User: The target is the ribonuclease VapC from Actinomycetes.

Target sequence: MIVVDAGLLVWLLCDKGRIGRAARDRVRGERLLAPHLVDVEVTSALLGRHRGGKLTDTERDEAFAALAMLPVRRFKHLPLVPRARELSANLSPYDAMYVALAEGFGVPLLTSDGRIKDGAASVGAKCEVEVLNERTVPNDGS

Starting minibinder: SIRDRVADLISDEGEEELMGMSPEELEQVIEEAKQEVPPDTAAFFEGALRYFYKDAQEELAARQ

Predicted complex (target, then binder):
Amino acid sequence: MIVVDAGLLVWLLCDKGRIGRAARDRVRGERLLAPHLVDVEVTSALLGRHRGGKLTDTERDEAFAALAMLPVRRFKHLPLVPRARELSANLSPYDAMYVALAEGFGVPLLTSDGRIKDGAASVGAKCEVEVLNERTVPNDGS
Amino acid sequence: SIRDRVADLISDEGEEELMGMSPEELEQVIEEAKQEVPPDTAAFFEGALRYFYKDAQEELAARQ
């Protein structure tokens, strides 16, 4: 059981390379949790990548279909707000929602953004934050 | 596990299940959580379960 953020889901949905494989391997067999906010953030990221020429029309449509099929358990924000408010000294309100959910359940947060790990540590958040991105995923051994 | 059970109940997919629960069944889930997870997680689970149970019962009443 892990909490995932939008940046991580974009890797899962869009990346056919080593980062996307590492993300899919990491989440295999895990129940995925996220606040509802994840859907707005992923939608924004996919549309932005398509406008920026980073996704074809087909890749965009496939990513949205995969988002709809991915078994993510979605949570309302109001129970998270009291804790997210305390955490937002060094986290955006958006990031604080993911951290509050992971902390509340006592499970890791999986993210693509190392700044979320640093921000969570600086405010003393009680959850593990795991980072998967270009810097943290090993090369293919070549 | 109790984490899995609570995740099912307090996610959006859990609203219909909460509507069908008695107050006694809700208390049993909360008590199990207190026994099986750390105190901070048990407090989070209790708060969230009570909030969504109340919301689910209000939705059930509105359908009548």

Advisor: All the structures and binding outcomes discussed here are computed predictions, not measurements.

User: Is binding to the target lower or higher after the binder substitution F44T?

Advisor: Lower, the prediction says. F44, in binder helix 4, rests against the target's L80, G104 and F105, while threonine reaches only G104, probably leaving this hydrophobic patch poorly covered. Binder T41 also loses its hold on target G104 and F105, and binder D55 its salt bridge to target K76. The starting design remains the running best.

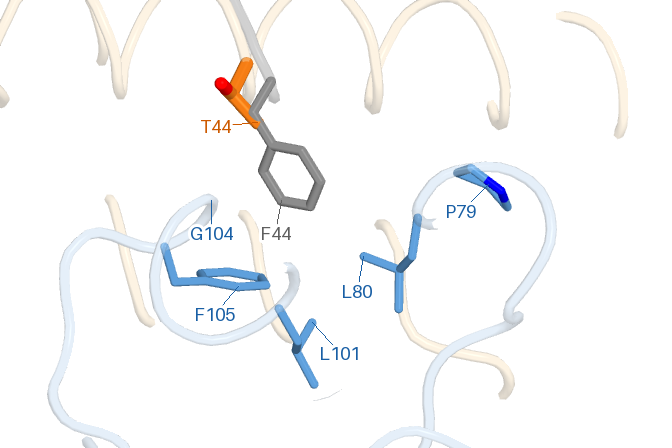
F44T near target L80, G104 and F105, with the old side chain gray, the new one orange and target residues blue. Only one of the repeated predictions is pictured each time, with dashes for its possible hydrogen bonds; the text goes by what most predictions agree on, which may be fewer bonds.

User: What do I10E and F44Q together do to the strength of the complex?

Advisor: They are predicted to weaken it greatly. Binder I10, in helix 1, normally lies against target F75 and F105, and binder F44 shares F105. With both made polar, the binder cannot be placed reliably. Lost hydrophobic contact is the likely cause, though neither substitution can be blamed alone.

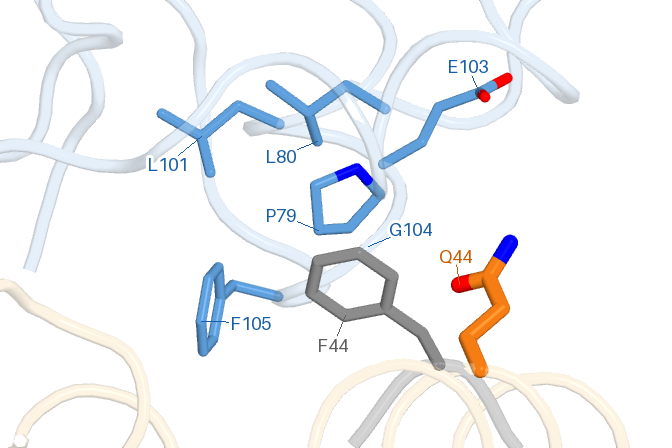
F44Q near target L80, L101, G104 and F105.

User: Should I expect F45V to boost binding?

Advisor: No, expect a steep decline. F45, in binder helix 4, meets the ring of target F105, and the valine mutant has no dependable docked position. A short, branched side chain may neither reach F105 nor support the helix as well.

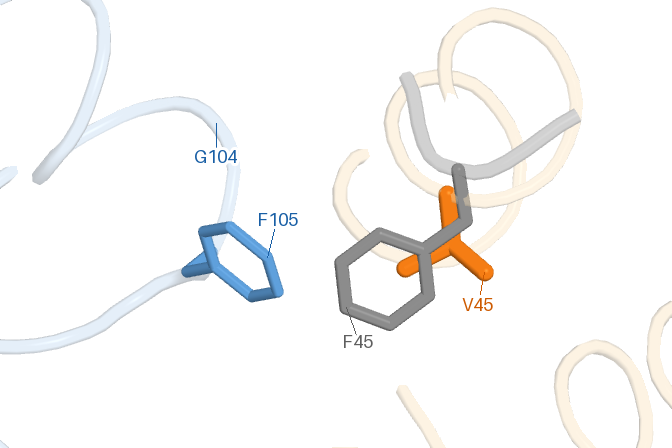
F45V beside target G104 and F105.

User: Is binding lower or higher after Y51E?

Advisor: Neither; it is predicted to be essentially the same. Y51, in binder helix 4, leans on target P79, whereas glutamate finds no lasting partner. The salt bridge from binder D55 to target K76 also goes, so both contacts seem dispensable in this mutant. Y51 stays.

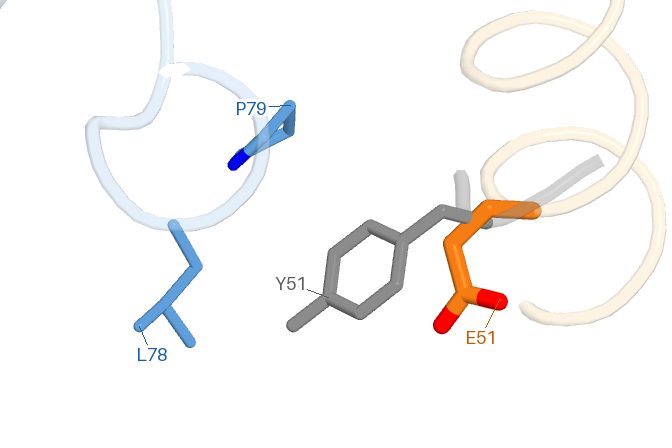
Y51E beside target L78 and P79.

User: What does A7Y do to the strength of the complex?

Advisor: It weakens the modelled complex. A7, in binder helix 1, sits against target F105. Tyrosine instead touches target M1, R31, L32, L33 and R73, and hydrogen bonds to the L32 backbone. Other contacts shift: binder D4 trades its backbone hydrogen bond to target R31 for packing, and binder S11 leaves target F75. Despite its new contacts, the large ring probably disturbs a close fit.

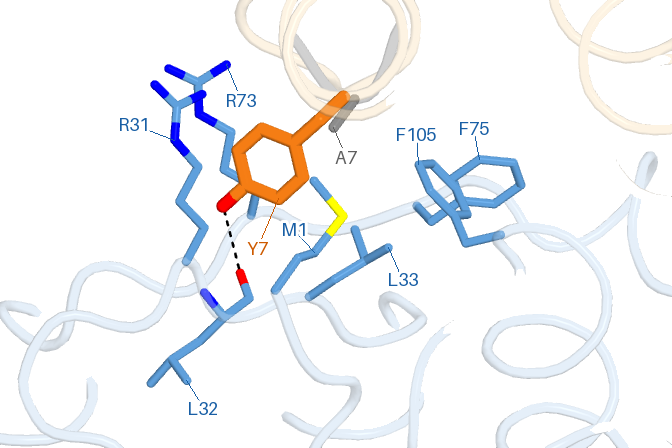
A7Y among target M1, R31, L32, L33, R73 and F105.

User: Should I expect T41N to boost binding?

Advisor: Yes, a boost is predicted. T41, in binder helix 4, hydrogen bonds to the backbone of target G104 and touches F105. Asparagine gives up that touch but bonds to the backbones of both E103 and G104, while binder V6 settles against target F105. The amide plausibly suits the exposed backbone at the end of this target helix. T41N joins the running best.

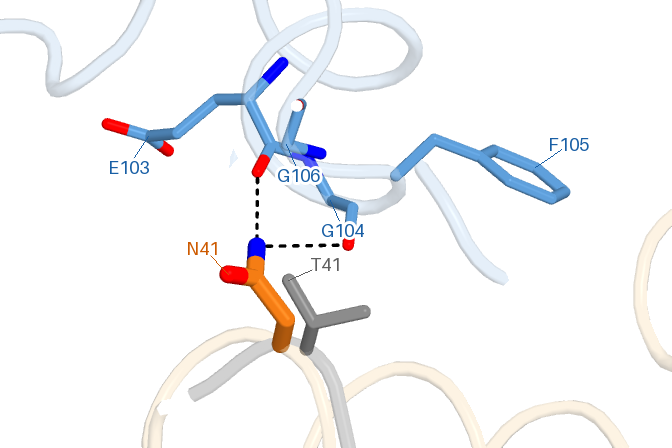
T41N beside target E103, G104 and F105.

User: Is binding lower or higher after E13K with D55E?

Advisor: Higher, by prediction. In the binder's loop, E13 has a salt bridge to target R73, and K13 holds no steady contact. In helix 4, D55 only grazes target K76, while E55 forms a salt bridge with it, perhaps through its longer reach. Binder D12 also gains packing against target R74 and loses its hydrogen bond to H36. The credit cannot be divided, and both substitutions are carried forward.

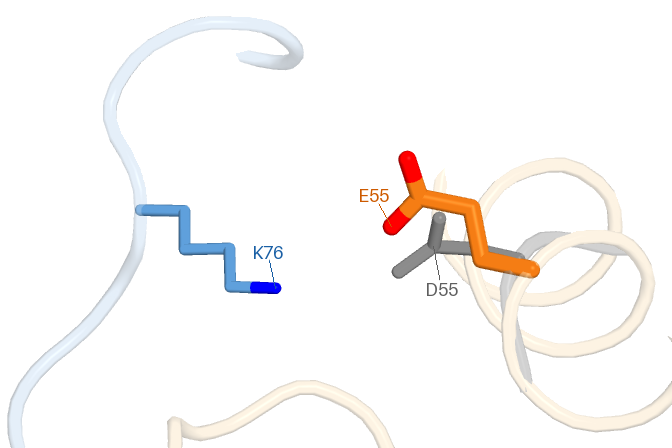
D55E beside target K76.

User: What do I2L and Q35K do to the strength of the complex?

Advisor: They are predicted to weaken it, and both are dropped. Binder positions 2, in helix 1, and 35, in helix 3, have no lasting target contact before or after, so the contacts do not explain this result.

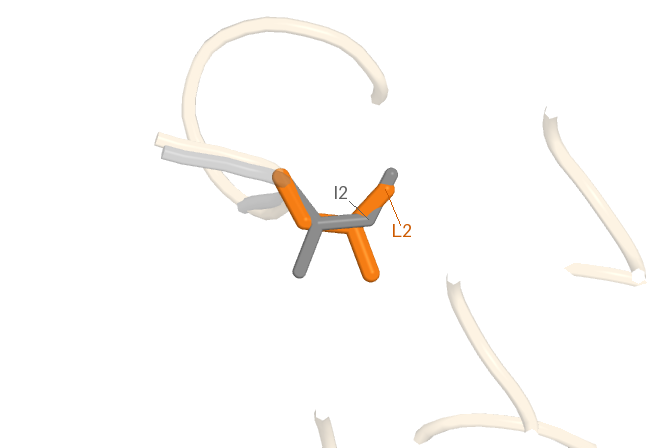
I2L, with no target residue near enough to draw.

User: Should I expect I10L to boost binding?

Advisor: No, expect a decline. Binder I10 spans target F75 and F105, but leucine keeps only F75. Since the two side chains match in size and are both hydrophobic, the position of the branch seems to matter. I10 stays.

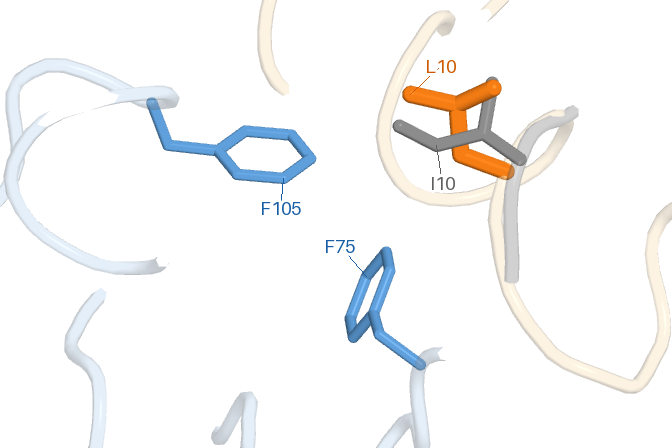
I10L beside target F75 and F105.

User: Is binding lower or higher after D40E?

Advisor: Neither; computed binding is about the same. D40, in binder helix 4, forms a salt bridge with target K126 that glutamate does not maintain. That pairing may contribute little, as is common when water competes for the charges. The running best keeps D40.

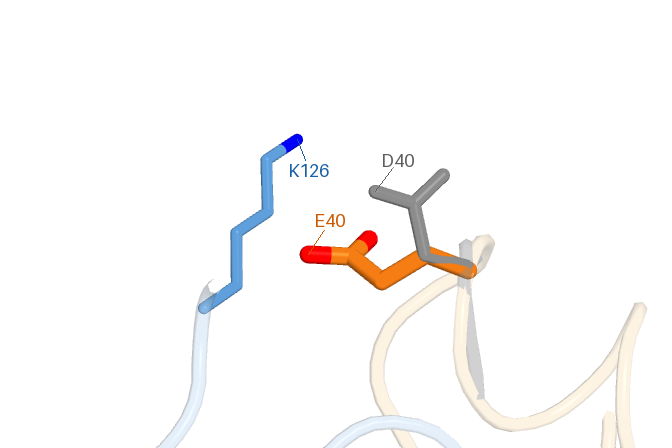
D40E near target K126.

User: What does A33V do to the strength of the complex?

Advisor: It weakens it in the prediction. Neither residue at this site in binder helix 3 steadily touches the target, but binder V6 loses its contact with target F105. The bulkier valine may shift how the binder's own helices fit together.

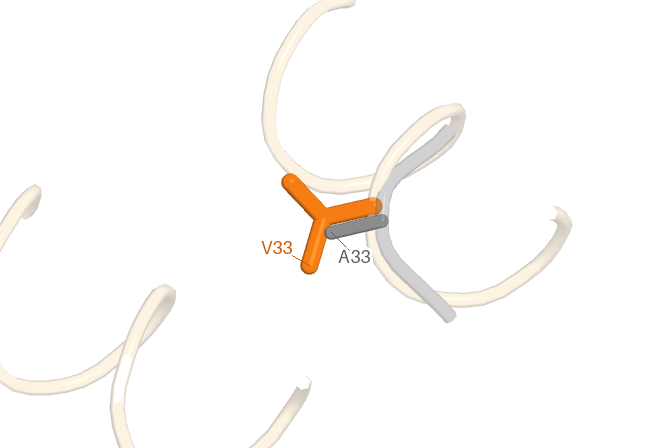
A33V, with no target residue close enough to show.

User: Should I expect D12I to boost binding?

Advisor: No, expect no real change. D12, in the binder's loop, touches target H36 and R74 and makes a backbone-to-backbone hydrogen bond with R74. Isoleucine keeps all this and adds target F75 and K76, while binder V6 slips off target F105. Gains and losses may cancel, or the preserved backbone bond may matter most. D12 stays.

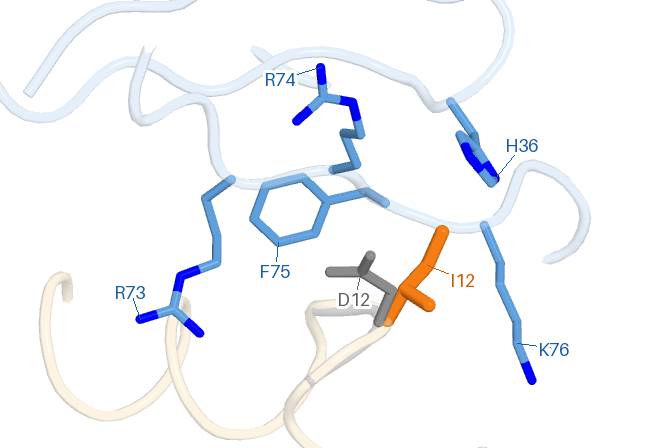
D12I near target H36, R74, F75 and K76.

User: Is binding lower or higher after D4R?

Advisor: Far lower, as modelled. D4, in binder helix 1, holds target R31 through a salt bridge and a backbone hydrogen bond. Arginine still touches R31, but loses both bonds and brings positive charges together. That repulsion probably outweighs the new contacts from binder A7 to target M1 and from binder D12 to target R74.

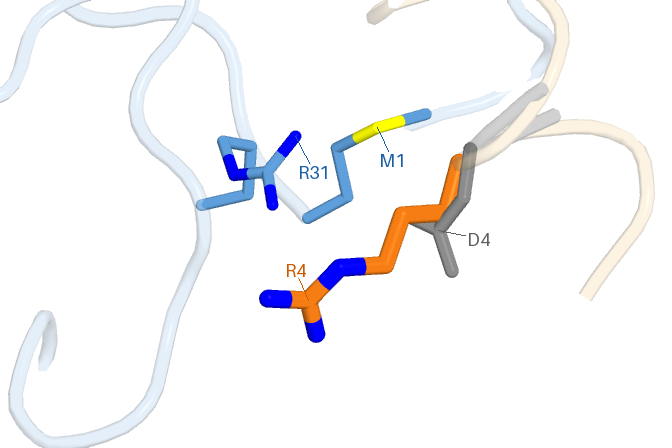
D4R beside target M1 and R31.

User: What does F44V do to the strength of the complex?

Advisor: It is predicted to weaken it severely. Binder F44 covers target L80, G104 and F105, and with valine no trustworthy bound arrangement emerges. Taken with F44T, this suggests that the site needs the ring's size and shape, and that being hydrophobic is not enough.

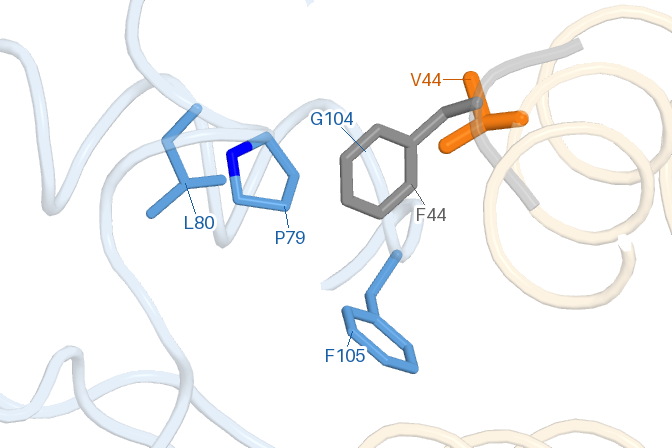
F44V near target P79, L80, G104 and F105.

User: Should I expect F52A to boost binding?

Advisor: Yes, a large boost is predicted. F52, in binder helix 4, lies against target K76 and P79, whereas alanine has no persistent target contact. Binder D12 gains a hydrogen bond to the backbone of target R74 and leaves H36. Removing the ring may let the binder seat better, though the contacts do not fully explain so large a gain. F52A joins the running best.

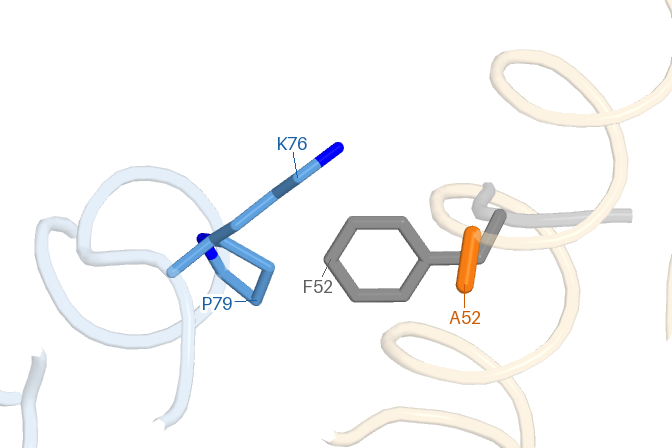
F52A beside target K76 and P79.

User: Is binding lower or higher after F45L?

Advisor: Lower, according to the prediction. Like binder F45, leucine touches target F105, but binder V6 loses its own contact there. With both leucine and valine falling short, the full aromatic ring appears to fit this cluster best.

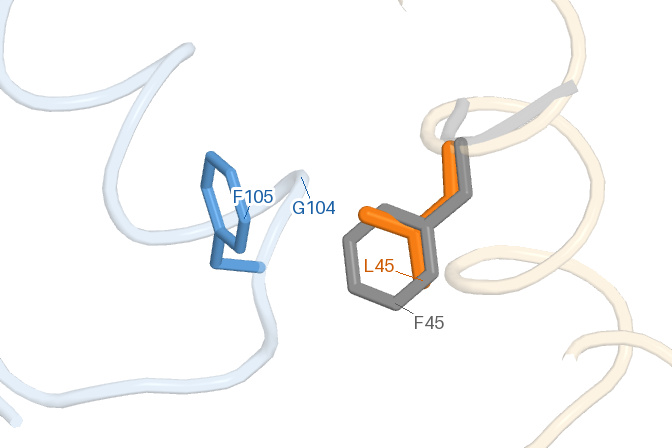
F45L beside target G104 and F105.

User: What do A7D and Y51S do to the strength of the complex?

Advisor: They greatly weaken the computed complex. Binder D7 keeps alanine's contact with target F105, touches M1, and adds salt bridges to R31 and R73. Binder S51 loses the tyrosine's contacts with target L78 and P79, and the binder's S11 and D12 loosen their hold on target R73 and R74. Crowding a charge beside F105 may cost more than the bridges return, but Y51S could share the blame.

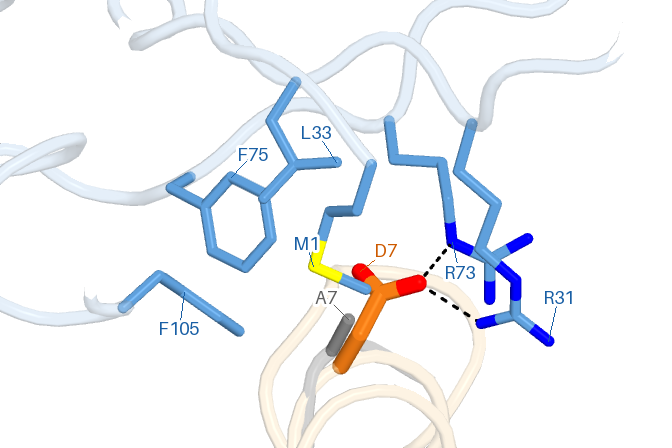
A7D among target M1, R31, R73 and F105.

User: Should I expect D12E with F45L to boost binding?

Advisor: No, expect a sharp decline. Binder E12 loses the aspartate's hydrogen bonds to the backbone of target R74 and merely brushes H36 and R74. Binder L45 still meets target F105, while binder V6 again loses it. F45L alone does less harm, so the loosened loop probably adds to the damage.

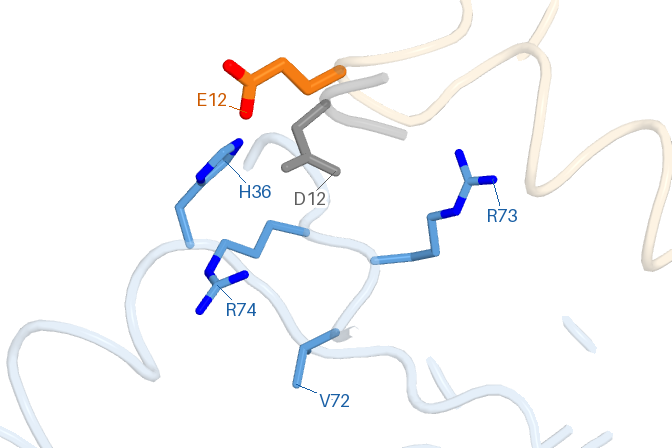
D12E near target H36, R73 and R74.

User: Is binding lower or higher after D8Y with D12Y?

Advisor: Much lower, by prediction. D8, in binder helix 1, forms salt bridges with target R31 and R73, while tyrosine only skims R73. Binder Y12 scarcely reaches target R74, losing the hydrogen bonds there. Binder D4's backbone bond to target R31 and binder V6's contact with target F105 go too. Lost charge pairing and added bulk could both matter, and the substitutions' effects cannot be separated.

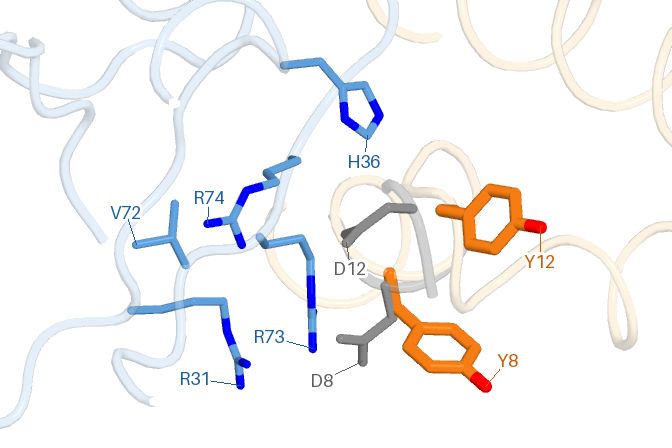
D8Y and D12Y near target R31, H36, R73 and R74.

User: Which design is best overall?

Advisor: The one carrying E13K, T41N, F52A and D55E. It is predicted to bind far better than the start, with a confidently modelled interface.

Final sequence: SIRDRVADLISDKGEEELMGMSPEELEQVIEEAKQEVPPDNAAFFEGALRYAYKEAQEELAARQ

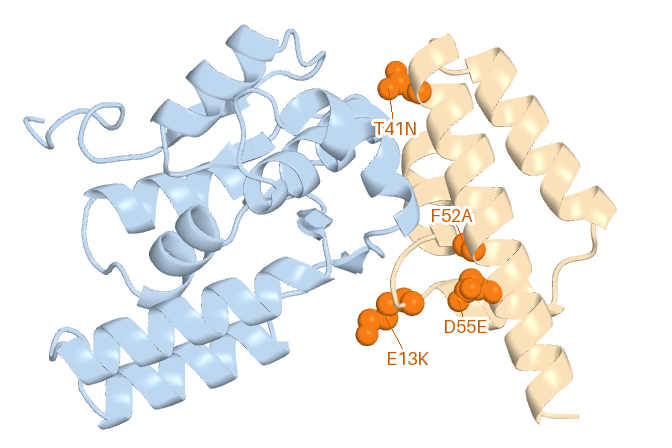
The whole final complex, with the target pale blue, the binder pale orange and the side chains that differ from the start as orange spheres.

User: What does this target want from a binder?

Advisor: The predictions favor a closely fitted hydrophobic cluster around target F105, extending to F75 and L80. On the binder, that means phenylalanines at 44 and 45, isoleucine at 10 and a small alanine at 7, with V6 alongside.

Around that cluster, they favor acidic binder residues at 4 and 8 facing target R31 and R73, a loop whose residue 12 keeps its backbone bond to target R74, and asparagine at 41 for the backbone of target E103 and G104. Binder E55, facing target K76, is favored in combination with binder K13. At binder position 52, alanine is much preferred to phenylalanine, while D12I, D40E and Y51E are each tolerated.

The predictions argue against shrinking the central binder rings or making the cluster polar, putting bulk at position 7, placing positive charge beside target R31, or pulling the loop away from target R74. Substitutions away from the interface can also carry a cost, and added contacts do not by themselves improve predicted binding.